# Editing a nanobody against a DUF3888 protein

The target was the DUF3888 domain-containing protein from Alkalicoccobacillus gibsonii.

Target sequence: MKRFCLSLFILFVLLTIPNQSNANTTQELLDQKDLYDSFISLLDPYASKEIHKRYPNRSYGLYDVEVKSIQRSVDGEYTFKVTVIYKTYEGPHNPPYGIETLTFMVSVGNVELLHYKHEDVT

Starting nanobody, numbered sequentially rather than by an antibody scheme: QVQLQESGGGLVQAGGSLRLSCAVSGSISSLDEVGWYRQAPGKQREFVASIDSDDDTFYRDSVKGRFTISRDNAKNTVYLQMNSLKPEDTAVYYCNAQLNSDGIIVDTTSYWGQGTQVTVSS

The predicted pose of the binder on its target:
Amino acid sequence: MKRFCLSLFILFVLLTIPNQSNANTTQELLDQKDLYDSFISLLDPYASKEIHKRYPNRSYGLYDVEVKSIQRSVDGEYTFKVTVIYKTYEGPHNPPYGIETLTFMVSVGNVELLHYKHEDVT
Amino acid sequence: QVQLQESGGGLVQAGGSLRLSCAVSGSISSLDEVGWYRQAPGKQREFVASIDSDDDTFYRDSVKGRFTISRDNAKNTVYLQMNSLKPEDTAVYYCNAQLNSDGIIVDTTSYWGQGTQVTVSS
Repeated sequence: MKRFCLSLFILFVLLTIPNQSNANTTQELLDQKDLYDSFISLLDPYASKEIHKRYPNRSYGLYDVEVKSIQRSVDGEYTFKVTVIYKTYEGPHNPPYGIETLTFMVSVGNVELLHYKHEDVT
Repeated sequence: QVQLQESGGGLVQAGGSLRLSCAVSGSISSLDEVGWYRQAPGKQREFVASIDSDDDTFYRDSVKGRFTISRDNAKNTVYLQMNSLKPEDTAVYYCNAQLNSDGIIVDTTSYWGQGTQVTVSS
């Protein structure tokens, strides 16, 4: 499966064990939601560093972080260009509001910011 | 199909400058991103810089502030201006064009040029 779309990921899993529907439900404990949230959690220290460097008084919630794209840079290598969107605010969800679009190069033992884009929300 | 032709490589002393060009031809209406990778002898090919259809630019940390990527849409050409060159920048530089980078898992149909040698002497 090449996408984090839940339905496409489940199709891949079902192709491996076609005659065991009850076992398939148990094997989907690594569901796309928990994998996605785990990835966002691992990425958070790198995003937090870049956002706070530029906007030290702003916060964001992990519940609405969006992974926009994941692109493998070179076939056969564990190096990925990952674009993630964060929705920022001050204090307890107060204006000013922002959209932070961060693109990282994620590789073995390294996460490097390639691009930072900020947009004001009006 | 898409065809990429690099030019502008050569031999230059450390601290010098070169400008690489990537002429893009063929079915270019679906291109999303054009960029540069490099490969030194005995090393893996690595990302250098890219520019997308919105003119957002992406750079490795090691080249930020020294390299500038740009595009001339009238000529269908992408340029990499390389300033303050170091011996560590010595590599074959490859132009890369990517199609259809929508969705979470990007369909990575891509095209590569033949490469142009950049040699930076100390």

However plausible, the structures and binding effects here were all computed, not measured.

## Candidate 1: Y59→D

Under Y59→D, the predicted interface became much stronger. Either residue at this CDR2 position made a backbone-to-backbone hydrogen bond with target L114. Nearby, binder R60 replaced binder F47 against target M105. The smaller, charged side chain may have let this segment settle differently, but the contacts did not explain so large a gain. This became the current lead.

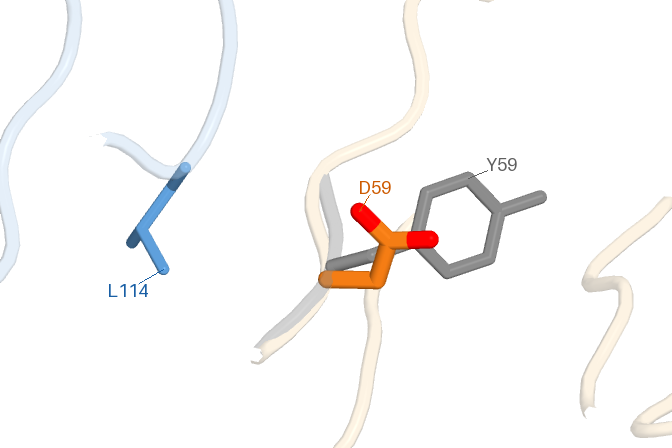
Y59→D beside target L114, with the old side chain gray, the new one orange and the target residue blue. Throughout, dashed lines are the polar contacts of just the one model drawn; the discussion ignores those that don't recur across predictions.

## Candidate 2: D107→G

When D107→G was introduced, the modelled complex was weaker. Neither residue at this CDR3 position held a steady target contact, but binder I104 lost its packing against target V67. Glycine may have made the loop too flexible. D107 stayed.

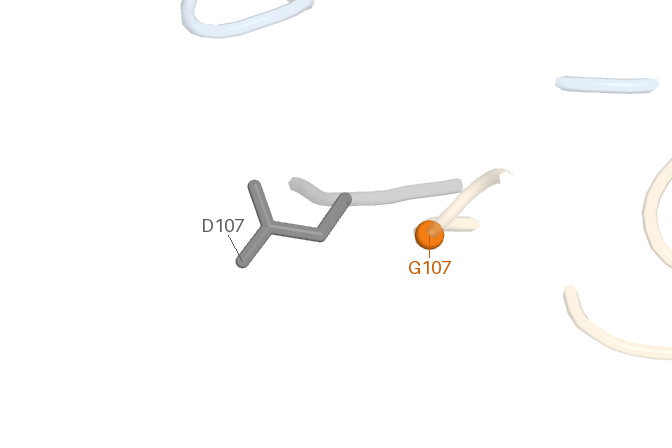
D107→G, with the old binder laid onto the new pose and no target residue close enough to draw.

## Candidate 3: Q98→V

The short version for Q98→V: likely no change in predicted binding. Polar glutamine and hydrophobic valine both only grazed target Q71 from CDR3, so there was apparently little to gain or lose. The current lead kept Q98.

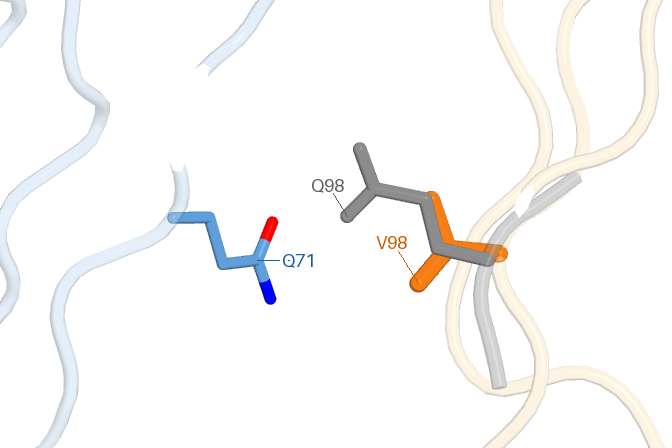
Q98→V beside target Q71.

## Candidate 4: E33→Q + D59→Y

When introduced into this binder, E33→Q + D59→Y severely impaired predicted binding, leaving no reliable pose. In CDR1, E33 had formed a salt bridge with target K81, which neutral glutamine cannot do. However, the second edit undid candidate 1's large gain, so the cost of losing the bridge remained unclear. Neither edit was kept.

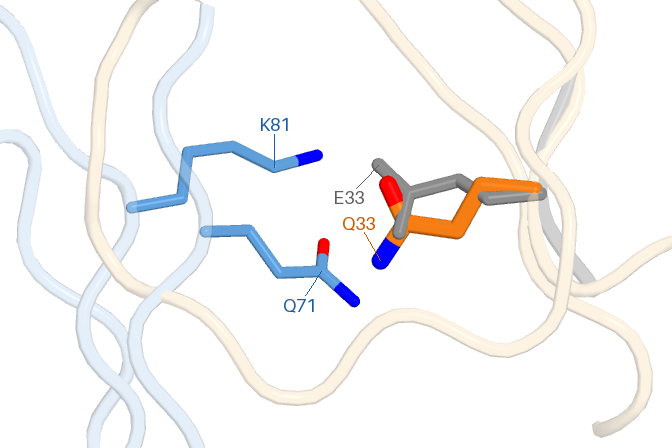
E33→Q near target Q71 and K81, with the variant laid onto the earlier pose.

## Candidate 5: F58→L

Under F58→L, the computed interface became far weaker. In CDR2, F58 had rested against target T103, L114 and H115; with leucine, the binder could not be placed with confidence. Hydrophobicity alone seemed insufficient for a patch that may need a broad, flat ring. F58 stayed.

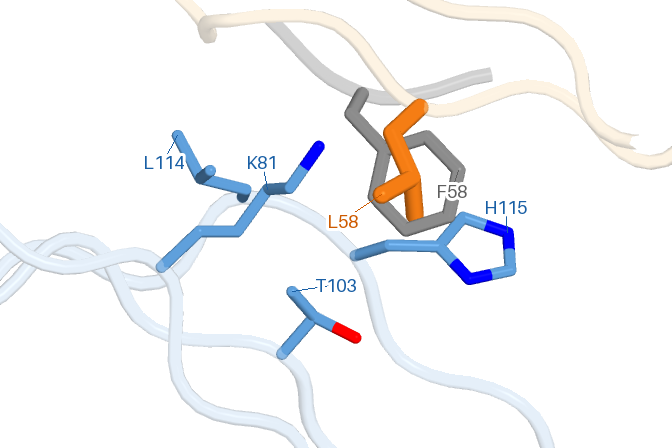
F58→L with target K81, T103, L114 and H115.

## Candidate 6: T57→D + G103→L

When T57→D + G103→L went in, the predicted complex was weaker. CDR2 position 57 kept its backbone hydrogen bond to target H115. In CDR3, G103 had brushed target K68 and S69, whereas leucine brushed only K68. These small shifts singled out neither edit, and both were dropped.

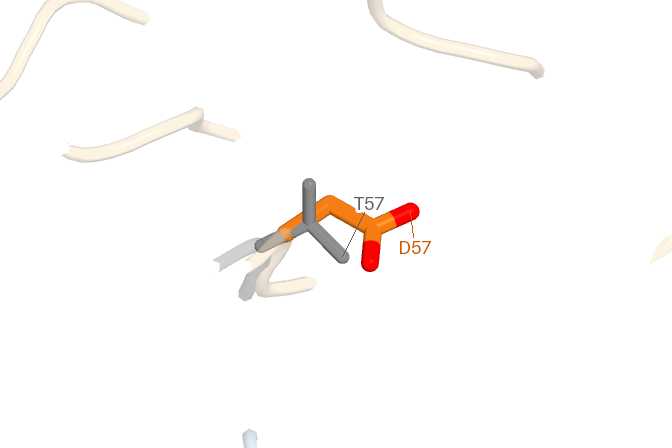
T57→D, with no target residue near enough to show.

## Candidate 7: D59→E + G103→E

The short version for D59→E + G103→E: worse expected binding. Binder E59 only grazed target E112 and L114, without aspartate's backbone hydrogen bond, and binder E103 found no steady partner. Binder F47 regained target M105, while binder I104 lost target V67. Either loop could have caused the decline, and the current lead stood.

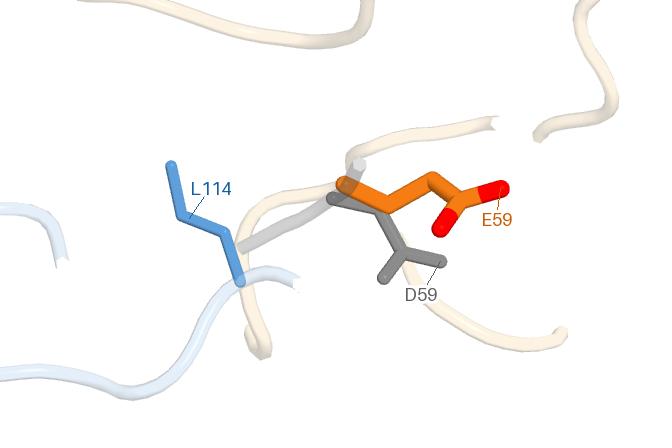
D59→E beside target L114.

## Candidate 8: D59→Y + N100→L

Introduced together, D59→Y + N100→L improved predicted binding. Position 59 kept its backbone bond to target L114. In CDR3, N100 had lacked a steady contact, but leucine lay against target Q71, whose side chain offers nonpolar carbons below its amide. Binder I105 and V106 gained packing against target I70, and binder K64 hydrogen-bonded to the backbone of target L113. Binder D56 lost its salt bridge to target K117, and binder I104 left target V67.

Restoring tyrosine made this simply the starting design plus N100→L, so the credit went to leucine, which perhaps helped seat CDR3 along the target strand. This became the current lead.

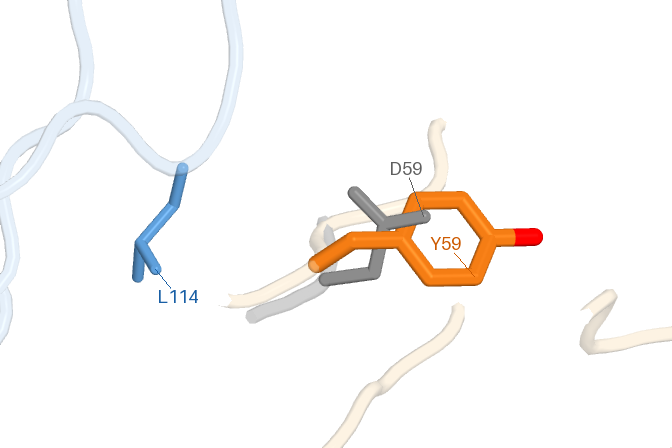
D59→Y beside target L114.

## Candidate 9: L31→F

Under L31→F, the modelled interface became stronger. Neither side chain at this CDR1 position steadily touched the target. Elsewhere, binder T108 gained a hydrogen bond to target Q71, while binder Y37 and W112 lost packing against target S73 and V74, respectively. The benefit was presumably indirect, and the contacts did not clearly explain it. F31 joined the current lead.

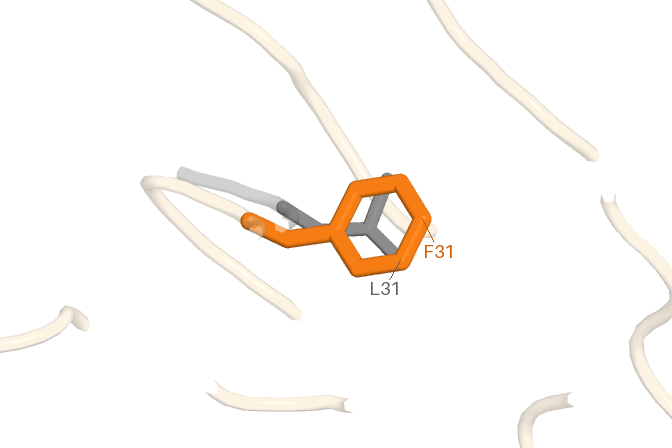
L31→F, with no target residue close enough to draw.

## Candidate 10: I104→A + V106→Y

When I104→A + V106→Y was introduced, the predicted complex was far weaker and had no dependable pose. Both original CDR3 residues had made backbone-to-backbone hydrogen bonds with target I70, and V106 had also nestled against target I70 and Q71. Isoleucine and valine are β-branched and favor extended backbones, so replacing either might have upset this strand-like pairing. Both edits were discarded.

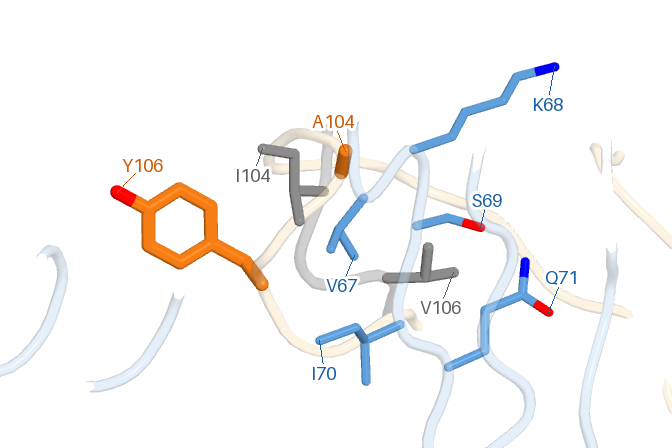
I104→A + V106→Y along target V67 through Q71.

## Candidate 11: T57→V + Y59→D

The short version for T57→V + Y59→D: better predicted binding. Binder positions 57 and 59 kept their backbone hydrogen bonds to target H115 and L114, respectively, so the contacts offered no explanation. Aspartate had helped alone in candidate 1 and plausibly helped again, but valine's contribution was not isolated. Both edits entered the current lead.

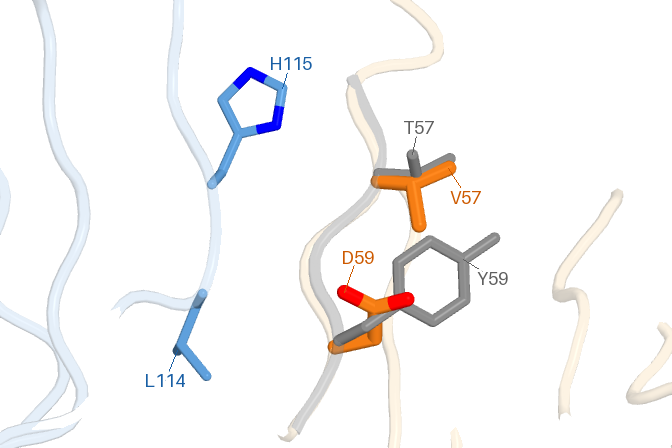
T57→V + Y59→D beside target L114 and H115.

## Candidate 12: F58→G

When introduced into this binder, F58→G sharply impaired computed binding. The ring had covered target T103, L114 and H115, whereas glycine made only glancing contact with the last two. Removing the side chain probably left that patch unfilled and may have loosened CDR2. The edit was dropped.

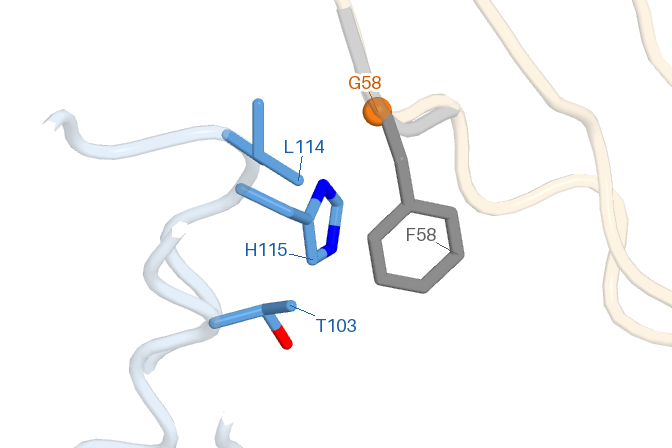
F58→G with target T103, L114 and H115.

## Candidate 13: F58→I

Under F58→I, the predicted interface became much weaker. Packing against target T103, L114 and H115 gave way to an uncertain pose. Like leucine, isoleucine supplied hydrophobic bulk without a flat aromatic face, again suggesting that shape mattered. The current lead kept F58.

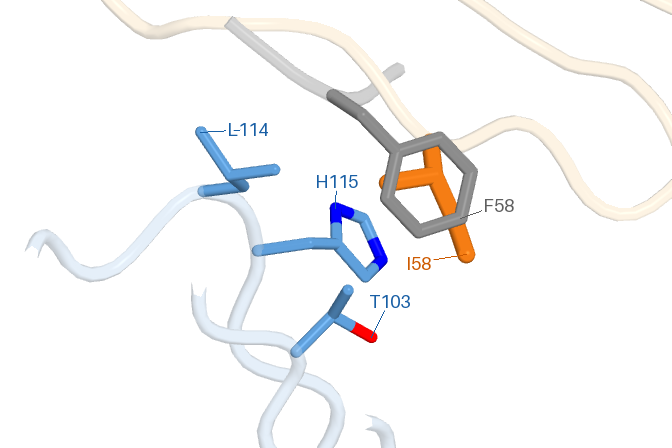
F58→I with target T103, L114 and H115.

## Candidate 14: V106→Y

When V106→Y was introduced alone, the modelled complex was far weaker. Valine had bonded to the backbone of target I70 and packed against target I70 and Q71; tyrosine merely skimmed I70. Binder Y37 and T108 lost hydrogen bonds to target S73 and Q71, although binder L100 picked up packing against Q71.

The ring was probably too bulky for this close pairing, and it could have accounted for candidate 10 without any harm from I104→A. V106 stayed.

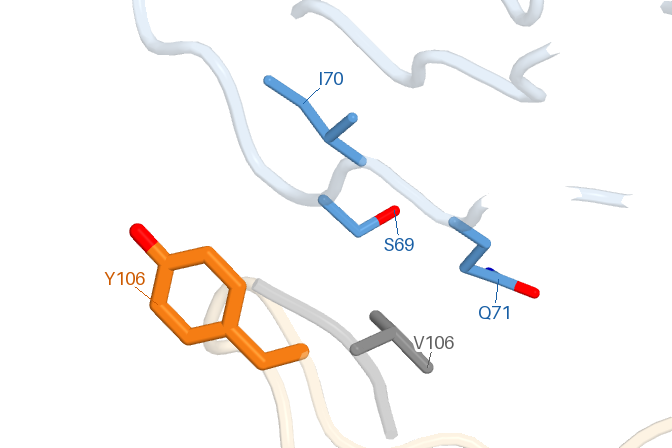
V106→Y with target S69, I70 and Q71.

## Candidate 15: G103→L

The short version for G103→L: much worse expected binding. Glycine's light touch on target K68 and S69 disappeared, leucine found no steady contact, and binder Y37 lost its hydrogen bond to target S73. So little lost contact hardly explained the drop; CDR3 may have needed glycine's small size or backbone freedom. The edit was not kept.

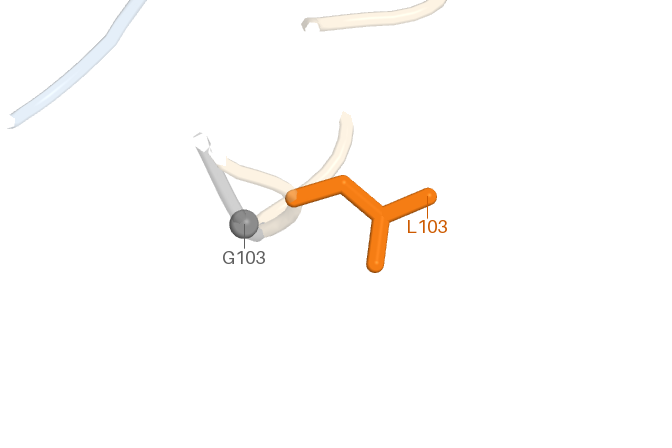
G103→L, with no target residue near enough to show.

## Candidate 16: V57→I

When introduced into this binder, V57→I had essentially no effect on predicted binding. The backbone hydrogen bond to target H115 gave way to faint contact with target L114 and H115, and binder Y37 lost its bond to target S73. Neither bond therefore looked decisive, and the similar β-branched side chain was tolerated. The current lead kept V57.

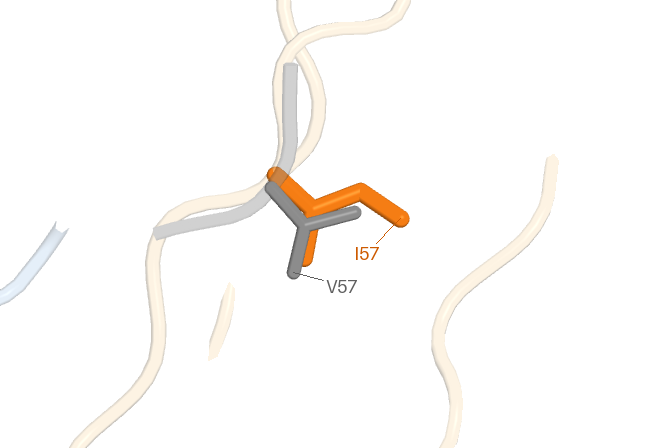
V57→I, with no target residue close enough to draw.

## Candidate 17: V57→T + G103→V

Under V57→T + G103→V, the computed interface became far weaker. Binder T57 kept the backbone bond to target H115, while binder V103 had no steady contact. Target I70 lost both its packing with binder I105 and its backbone bond with binder V106. Binder Y37 traded its hydrogen bond to target S73 for packing, and binder L100 gained packing against target Q71.

The CDR3 losses and candidate 15 made glycine's replacement the likelier cause, though this pair could not prove it. Neither edit was kept.

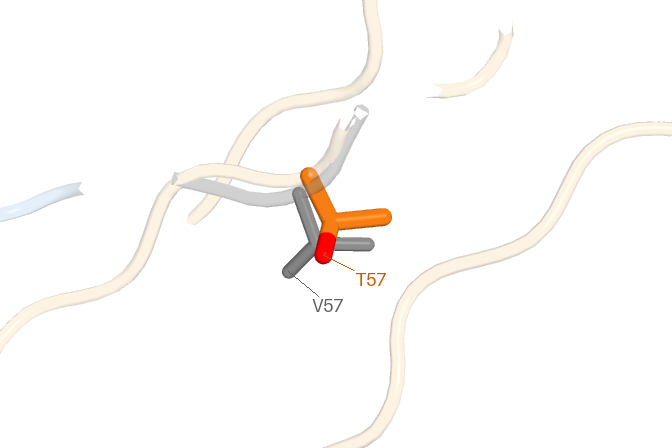
V57→T, with no target residue near enough to show.

## Candidate 18: F58→I + G103→D

When F58→I + G103→D went in, the predicted complex was much weaker, with no trustworthy pose. The pair removed the ring lying against target T103, L114 and H115 and the glycine near target K68 and S69. F58→I had already caused a large drop alone, so aspartate's share was unknown. The current lead stood.

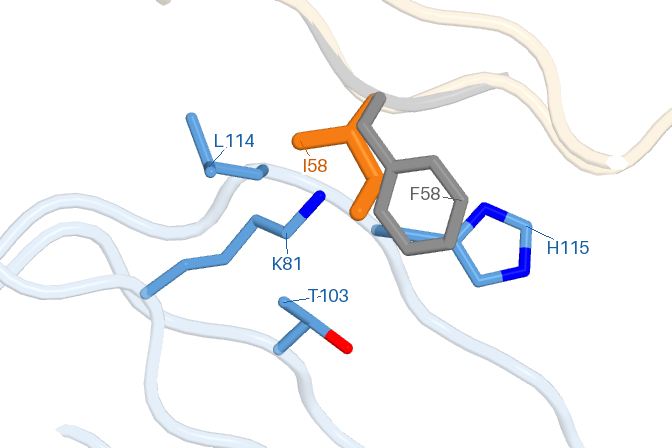
F58→I near target K81, T103, L114 and H115, with the variant laid onto the earlier pose.

## What the predictions favored

The best design was candidate 11, carrying L31→F + T57→V + Y59→D + N100→L. Its predicted binding was far better than the starting nanobody's.

Final sequence: QVQLQESGGGLVQAGGSLRLSCAVSGSISSFDEVGWYRQAPGKQREFVASIDSDDDVFDRDSVKGRFTISRDNAKNTVYLQMNSLKPEDTAVYYCNAQLLSDGIIVDTTSYWGQGTQVTVSS

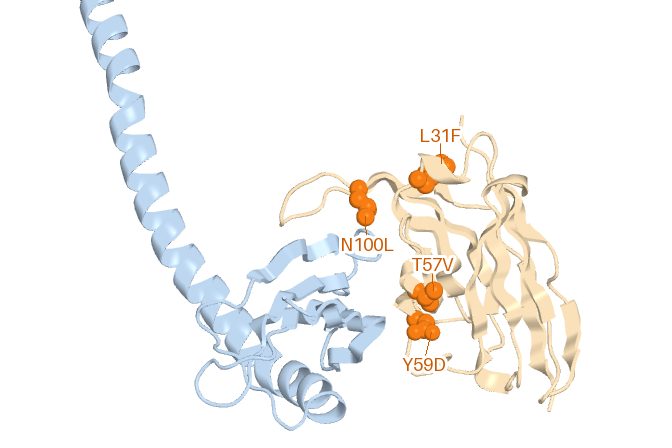
The whole final complex, with the target pale blue, the binder pale orange and side chains that differ from the start as orange spheres.

The predictions favored a binder that paired its backbone with two target strands. At the first, binder V57 and D59 hydrogen-bonded to target H115 and L114, while F58 packed against target T103, L114 and H115. Position 58 favored phenylalanine's ring, position 59 did best with aspartate, and position 57 accepted valine or isoleucine.

At the second, binder I104 and V106 paired with target I70, binder I105 packed alongside, and binder Q98 and T108 hydrogen-bonded to target Q71. This side favored compact valine at 106 and glycine at 103. Hydrophobic L100 and F31 in the binder also helped, though neither was among the final design's steady contacts.

Around these strands, binder E33, D56 and R60 formed salt bridges with target K81, K117 and E112, respectively. Binder Y37 packed against target V74, and binder F47 against target M105 and L114. None of these five positions was edited alone, so their individual importance remained open.

The predictions argued against trading the binder's F58 for an aliphatic residue or glycine, putting a bulky ring at 106, adding a side chain at 103, or replacing D107 with glycine.